User: The target is the CRM domain-containing protein from Thermofilaceae, and the binder is an antibody Fv. Residues are numbered sequentially along each chain, with H: for the binder's heavy chain and L: for its light chain.

Target sequence: MRGGSRLRKLLRLPQGFITARTTSQTMSSSVFQRKDVPVVNVGKKGLDEGVIEEINNILESRGIVKVKLLKNFRETYGLSPEEVAVIISQRLGAEILGVRGFVIAFRKRRAA

Starting Fv: VH: EVQLLESGGGLEQPGGSLRLSCVVSGFSFKTYMMNWVRQAPGKGLEWVAIIMHNASERYHADSVKGRFTISRDDSKNTLFLQMNNLRAEDTAVYYCTTPLGIVRGKTWPFWGQGTLVTVSS VL: DIVMTQSPLSLPVSPGEPASISCRSTQSLSSNLFNLLDWYLQKPGQSPQLLIYLASKRASGVPDRFSGSGSGTYFTLKISRVEAEDFGVYYCVQKDVGQSTFGQGTKLEIK

The predicted pose of the binder on its target:
Amino acid sequence: MRGGSRLRKLLRLPQGFITARTTSQTMSSSVFQRKDVPVVNVGKKGLDEGVIEEINNILESRGIVKVKLLKNFRETYGLSPEEVAVIISQRLGAEILGVRGFVIAFRKRRAA
Amino acid sequence: EVQLLESGGGLEQPGGSLRLSCVVSGFSFKTYMMNWVRQAPGKGLEWVAIIMHNASERYHADSVKGRFTISRDDSKNTLFLQMNNLRAEDTAVYYCTTPLGIVRGKTWPFWGQGTLVTVSS
Amino acid sequence: DIVMTQSPLSLPVSPGEPASISCRSTQSLSSNLFNLLDWYLQKPGQSPQLLIYLASKRASGVPDRFSGSGSGTYFTLKISRVEAEDFGVYYCVQKDVGQSTFGQGTKLEIK
């Protein structure tokens, strides 16, 4: 949440995606219905370097990505979609748009 | 095995400079954002700075803004903290840390052992 | 800015007794998806180690005597039976993209 003050424009104050509560809620339905958003499937190999690089490349080139946690990922690692969303967000600085079932949507973080 | 090894601490005078390094191994450094956190003797933990995975953005605590600069060299798997215009209140153990991550199916952040910076006349 | 306030700041406890530590924030930490709060233990002479993330999830290798709960502005860490290795300083940490904020610490010490 961001006040309008330039003095506290550390702006980067969570305004862009750090008001995540509101931003995530308002974006979540529409992004999951869009078929033009790339999907990265995450399976038994988990969030290995290749998967992370693929997610990052799509975020850099398209600005938006969905990550689908396949059944064998869920059975192998036991991580909730919320845990995975935070891990990816904190690893790449990506903004979480929402979670629907086992699909997580991310947007490229805007420069503060 | 994941390792974070801080170095570059030491004794310095007020107004002086130091450069801290954190050499990272055991994971793909270039894909992680990285932090510096410090702890003054007998005091609690204080976040100092963060740098994004490709150095596209960096942020510093107000207490060090304009004096300290976080940076990274992904080719050397090394995180840096350039510390200028040091003050006595900068005396602390400095840790480099990772965000939450997955290594071999387990989640954790990693912390180094820390490097001591002492600023006194 | 968010301020994290821990209570108590010092907690004398005999081994085998329960312990409870609270952490309050000046602003809600919850989103519709997560509570972005962690708990760390720093044992004497050691680096901090993660105990709890997302307010309630135990990190790898953390015994089940540790539990976290809470949402919004109020969070609690509980130890059901304090063991000798549990003494040290406990920190709550608000995690946000761009910066983290630590509580002042709670020293768990032998009564």

Everything said here about binding, structures and outcomes alike, is computed by structure prediction, not measured.

Take the double mutant H:T31S with L:V97T first. In CDR-H1, Thr31 packs on the target's Ile52 and hydrogen-bonds to its Arg91. In CDR-L3, Val97 packs on the target's Phe17 and Arg109. Is the pair predicted to disrupt the binder's association with the target?

Advisor: Yes, association is predicted to be disrupted, so the starting design remains the running best. Neither new side chain is placed with confidence. Threonine is more polar than valine, which may suit the contact with Phe17 less well, but the two substitutions can't be separated.

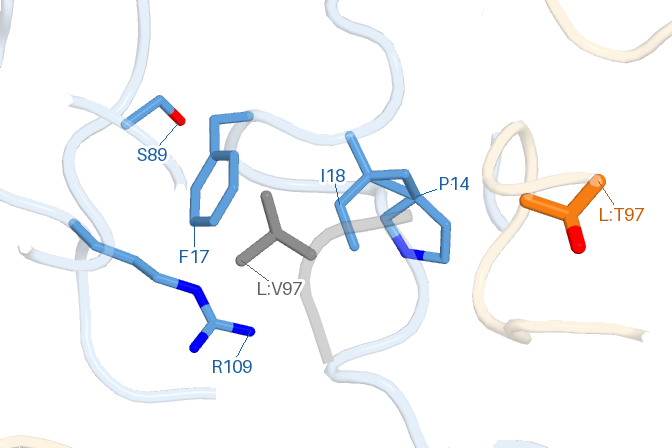
L:V97T laid onto the earlier pose, with the old side chain gray, the new one orange and the target's Pro14, Phe17, Ile18, Ser89 and Arg109 blue. Dashes in these pictures mark polar contacts in a single prediction; the text goes by what most predictions agree on, which may be fewer bonds.

User: Now L:F34V alone, in CDR-L1. Phe34 packs on the target's Glu82, Ala85, Val86 and Ile96. Does the substitution reduce the predicted affinity?

Advisor: Yes, the model expects it to. The running best is unchanged. Valine's own contacts can't be read reliably here. A likely reason is size: valine is much smaller than phenylalanine and can cover less of that nonpolar patch.

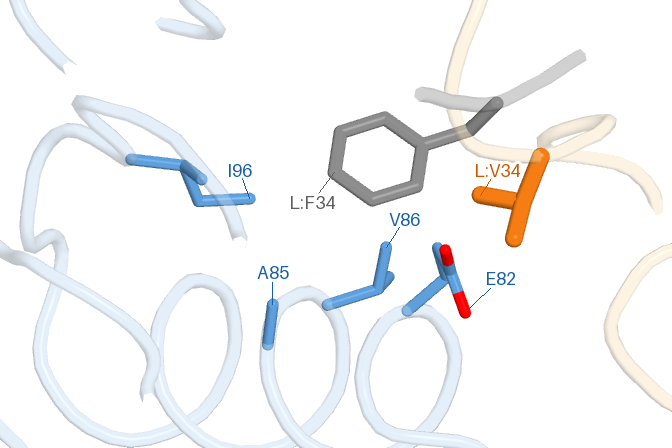
L:F34V beside the target's Glu82, Ala85, Val86 and Ile96.

User: And L:K57H, in CDR-L2? Lys57 packs on the target's Glu83. Does the mutant come out as a weaker binder?

Advisor: Yes, weaker, by prediction, and it is not carried forward. The model gives no dependable position for His57. Lysine carries a full positive charge near the acidic Glu83, whereas histidine is often neutral, so a less favorable charge pairing may be part of the cost.

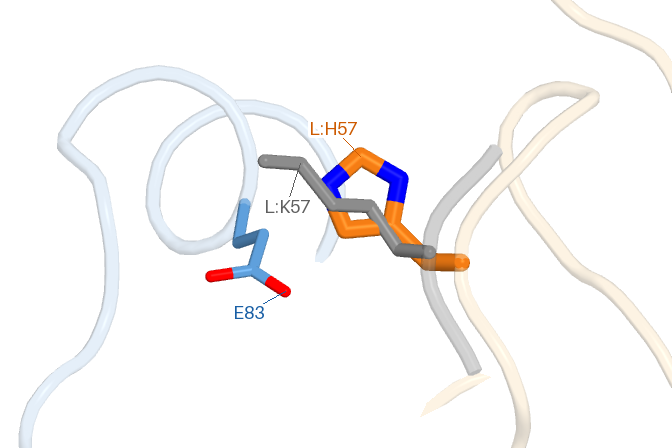
L:K57H beside the target's Glu83.

User: Next is L:L33I, a swap between isomers in CDR-L1. Leu33 packs on the target's Gly98 and Val99. Is association predicted to be disrupted?

Advisor: Yes, it is, and the running best stays put. Ile33 has no trustworthy placement. Both side chains are nonpolar and equal in size, so the contacts don't explain the result; the different branching may matter.

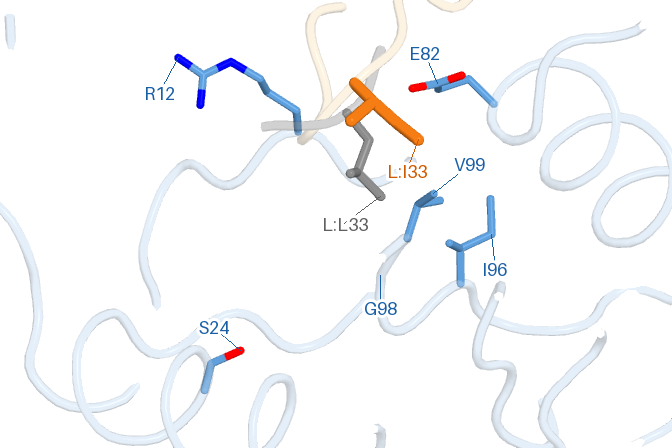
L:L33I near the target's Arg12, Ser24, Glu82, Ile96, Gly98 and Val99.

User: What about L:S30T, also in CDR-L1, where Ser30 has no steady contact with the target? Does it lower the predicted affinity?

Advisor: Yes, it lowers it, and the substitution is dropped. Thr30 isn't confidently positioned either. It adds only a methyl group at a site without a steady contact, so nothing at the interface accounts for the loss.

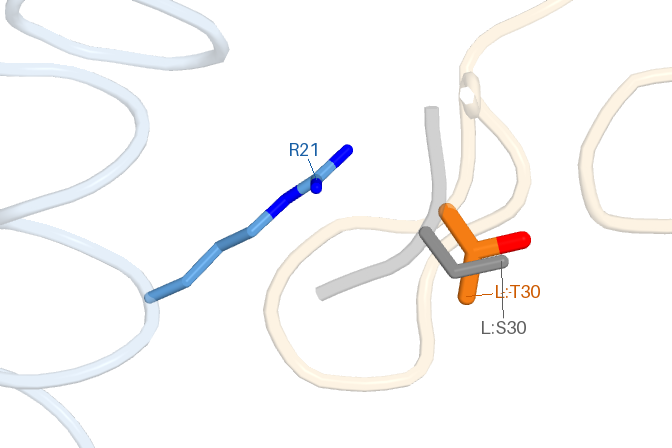
L:S30T near the target's Arg21.

User: Turn to CDR-H3 and H:P99N. Pro99 packs on the target's Gln90. Does this make the Fv a weaker binder, according to the prediction?

Advisor: No, a stronger one, and this mutant becomes the running best. Asn99 still packs on Gln90 and now hydrogen-bonds to it. Proline's side chain can't form hydrogen bonds, so a polar partner for Gln90 is a plausible reason. The pose also shifts, and H:Met33 gains packing on the target's Gly93.

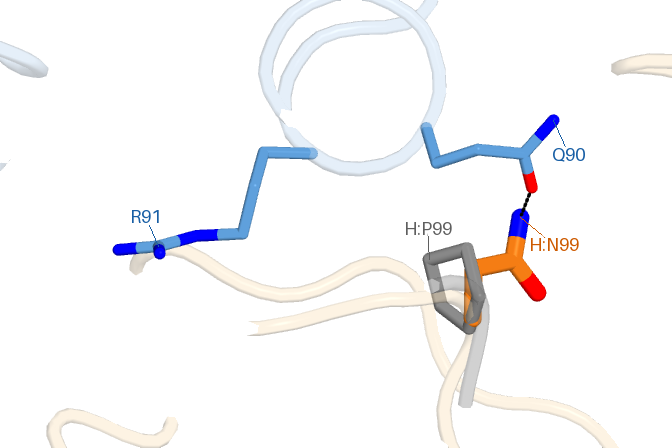
H:P99N beside the target's Gln90 and Arg91.

User: Try L:F34V again, this time on the design carrying Asn99. Phe34 now packs on the target's Glu82, Val86 and Ile96. Is association disrupted in the prediction?

Advisor: No, it is promoted, and L:F34V joins the running best. Val34 packs on Glu82, Glu83 and Val86. The pose moves again: the backbone of L:Lys95 gains a hydrogen bond to Gln90, while H:Thr31 loses its packing on Ile52 and L:Leu54 its packing on Val86. The same substitution failed on the starting design, so the smaller side chain probably suits only the shifted pose.

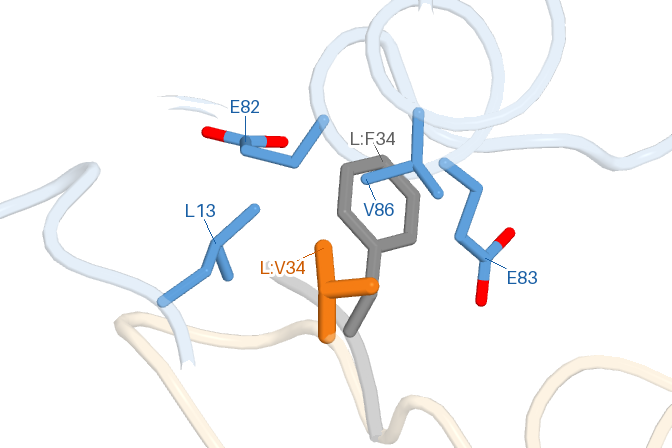
L:F34V, with the old binder laid onto the new pose, near the target's Leu13, Glu82, Glu83 and Val86.

User: L:K57H also returns, paired with H:V103S in CDR-H3. Val103 packs on the target's Glu49. Lys57 now hydrogen-bonds to the backbone of Gly78, packs on Leu79 and forms a salt bridge with Glu83. Does the pair reduce the predicted affinity?

Advisor: No, it raises it, and both substitutions are kept. Ser103 hydrogen-bonds to the backbone of the target's Lys45 and packs on Asp48, while His57 packs on Leu79 and Glu83 and hydrogen-bonds to Glu83. With another shift in pose, H:Leu100 packs on Ile87, and H:Arg104 packs on Lys45 and pairs with it backbone to backbone. Polar serine may suit this polar stretch better than valine, but the pair can't be split, and L:K57H alone did poorly in the starting design.

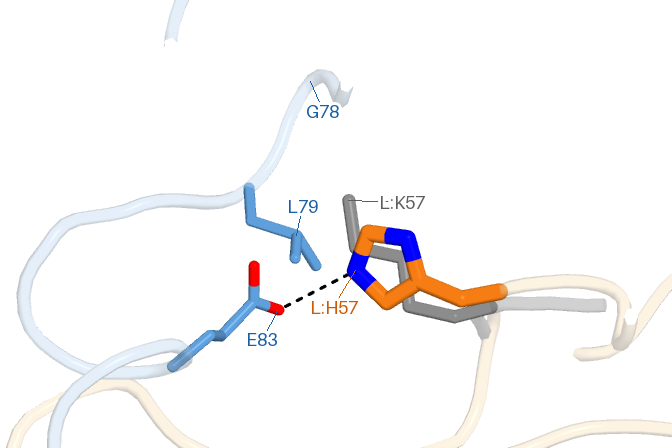
L:K57H beside the target's Gly78, Leu79 and Glu83.

User: Then H:R104N with L:Y53H. In CDR-H3, Arg104 packs on the target's Lys45, shares a backbone-to-backbone hydrogen bond with it, and makes another from its own backbone to Tyr77. Tyr53, in the light-chain framework, has only marginal contact with Leu79. Is this mutant a weaker binder by prediction?

Advisor: Yes, far weaker, so the running best stands. Asn104 keeps the backbone pairing with Lys45 but loses the packing and the bond to Tyr77. His53 makes only marginal contact with Leu79 and Ile87. Elsewhere, H:Met52 loses Gly93, H:Leu100 loses Ile87, and H:Ser103 loses its hydrogen bond to Lys45. Asparagine's shorter side chain may give too little packing, though L:Y53H could share the blame.

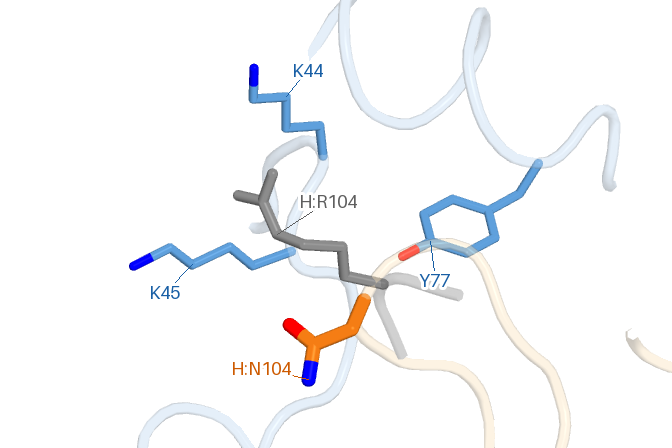
H:R104N beside the target's Lys44, Lys45 and Tyr77.

User: Consider L:S28D with L:L36Y, both in CDR-L1. Ser28 has no steady target contact; Leu36 packs on the target's Val86. Does the pair disrupt the modelled association?

Advisor: Yes, severely, and neither substitution is carried forward. Neither residue settles into a confident position. Tyrosine is bulkier than leucine and brings a hydroxyl group towards nonpolar Val86, a possible reason, but the share owed to Asp28 is unknown.

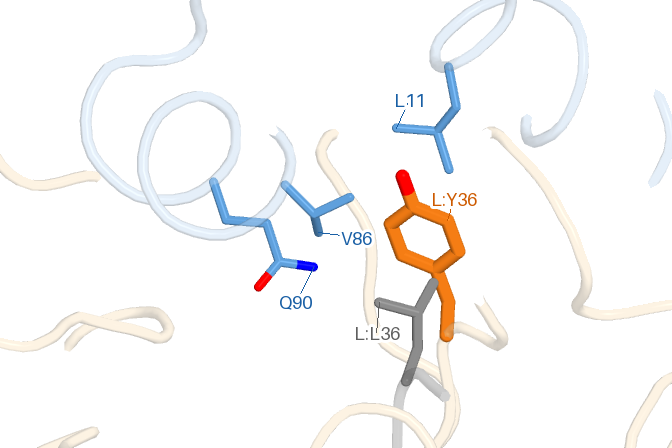
L:L36Y near the target's Leu11, Val86 and Gln90.

User: Back to CDR-H3 for H:I102Y, joined by L:D96H in CDR-L3. Ile102 packs on the target's Leu47 and Ile87, and Asp96 only grazes Phe17 and Gln90. Does predicted affinity fall?

Advisor: Yes, by a wide margin, and the running best is unchanged. The model can't place either new side chain securely. Tyrosine is larger and more polar than isoleucine, so it may fit poorly among nonpolar neighbors, but L:D96H is not ruled out as a cause.

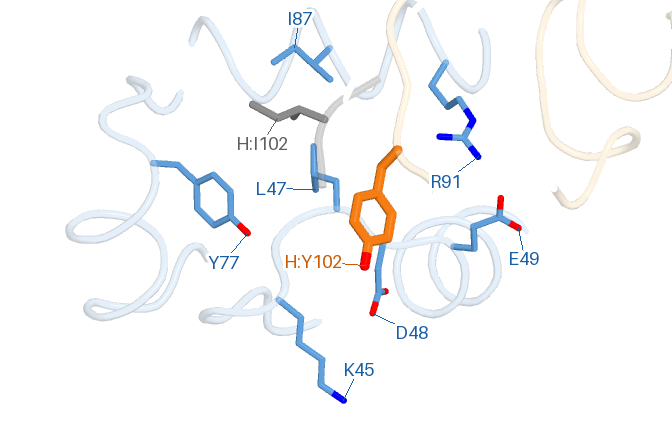
H:I102Y laid onto the earlier pose, near the target's Lys45, Leu47, Asp48, Glu49, Tyr77, Ile87 and Arg91.

User: A smaller change there, then: H:I102V, with L:L54N in CDR-L2. Ile102 has the same contacts as before, and Leu54 packs on the target's Glu83 and Ile87. Is the result a weaker predicted binder?

Advisor: Yes, much weaker, and both are discarded. The new contacts are too uncertain to interpret. Valine fills less space than isoleucine, and asparagine swaps a nonpolar side chain for a polar one beside Ile87. Either could contribute; the pair doesn't show which.

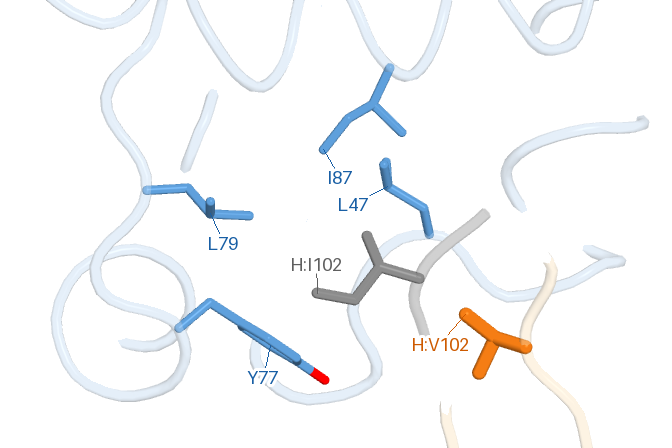
H:I102V laid onto the earlier pose, near the target's Leu47, Tyr77, Leu79 and Ile87.

User: How about H:W108S with L:H57R? Trp108, in CDR-H3, makes only marginal contact with the target's Arg91. His57 packs on Leu79 and Glu83 and hydrogen-bonds to Glu83. Is association predicted to be disrupted?

Advisor: No, it is essentially unaffected, so the running best is retained. Arg57 forms a salt bridge with Glu83, hydrogen-bonds to the backbone of Gly78 and packs on Leu79, while Ser108 has no steady contact. In exchange, H:Ser103 loses its hydrogen bond to Lys45, and H:Arg104 loses its backbone bonds to Lys45 and Tyr77. These gains and losses may roughly cancel.

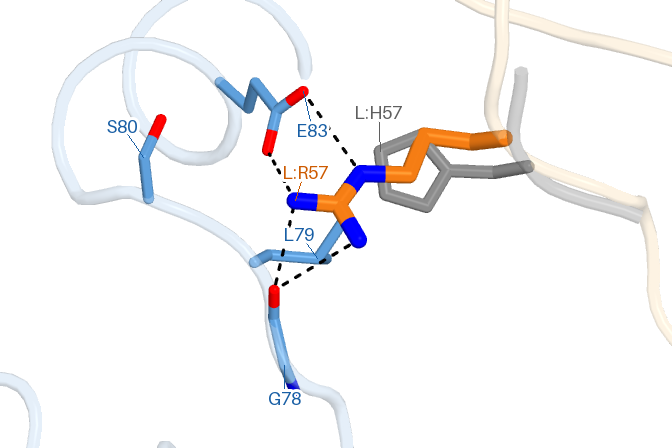
L:H57R beside the target's Gly78, Leu79, Ser80 and Glu83.

User: Now H:H53N with L:V97L. In CDR-H2, His53 hydrogen-bonds to the target's Asn56 and to the backbone of Leu92, and packs on Leu92. In CDR-L3, Val97 packs on Phe17 and Gln90. Does the pair reduce the predicted affinity?

Advisor: No, it raises it, and this mutant becomes the running best. Asn53 keeps all of His53's contacts, while Leu97 packs on Pro14 and Ser89 instead. Leucine's larger nonpolar side chain may help against Pro14, but the gain belongs to the pair.

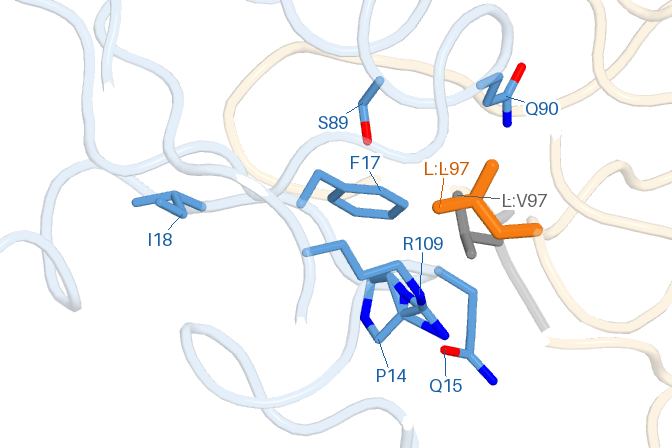
L:V97L near the target's Pro14, Gln15, Phe17, Ile18, Ser89, Gln90 and Arg109.

User: That was the last mutant. Which design is best overall?

Advisor: The latest running best, which carries H:H53N, H:P99N, H:V103S, L:F34V, L:K57H and L:V97L. It is predicted to be far better than the starting design.

Final Fv: VH: EVQLLESGGGLEQPGGSLRLSCVVSGFSFKTYMMNWVRQAPGKGLEWVAIIMNNASERYHADSVKGRFTISRDDSKNTLFLQMNNLRAEDTAVYYCTTNLGISRGKTWPFWGQGTLVTVSS VL: DIVMTQSPLSLPVSPGEPASISCRSTQSLSSNLVNLLDWYLQKPGQSPQLLIYLASHRASGVPDRFSGSGSGTYFTLKISRVEAEDFGVYYCVQKDLGQSTFGQGTKLEIK

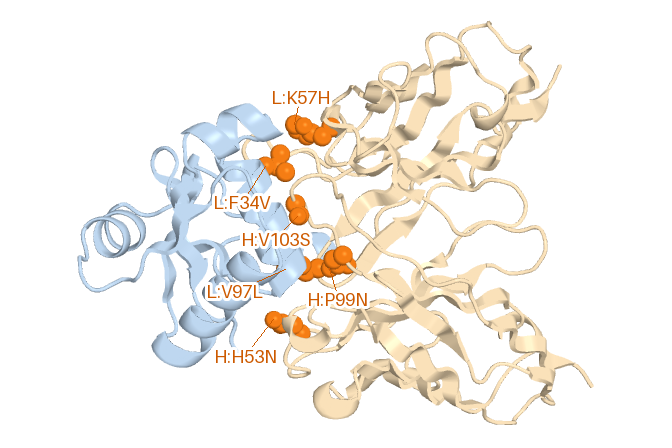
The whole final complex, target pale blue and binder pale orange, with the side chains that differ from the start shown as orange spheres.

User: So what does this target want from a binder?

Advisor: The predictions favor a nonpolar center with polar and charged contacts around it. At H:102, keep isoleucine: it packs on the target's Leu47, Phe73, Tyr77, Leu79 and Ile87, and both mutants that replaced it, with tyrosine or valine, fared far worse, though each carried a second substitution. Nonpolar side chains also look preferable at L:36 and L:54, with the same caveat.

Around that center, match the target's polar groups. Asparagine at H:99 is the clearest gain, since it was tested alone, beside Gln90. Asparagine at H:53 serves Asn56 and Leu92, and serine at H:103 lies by Asp48, but both arrived in pairs. Arginine at H:104 seems worth keeping for its contacts with Lys45 and Tyr77. Near Glu83, L:57 wants a side chain that can hydrogen-bond or carry positive charge; histidine and arginine come out about level in the later pose. H:Glu57, never varied, forms a salt bridge with Arg109.

At L:97, favor a nonpolar side chain: leucine came with a gain and threonine with a loss, each in a pair. Avoid casual changes at L:30 and L:33, where even small ones hurt in the starting design. Above all, retest after the pose moves: valine at L:34 lost in the first pose and won in a later one.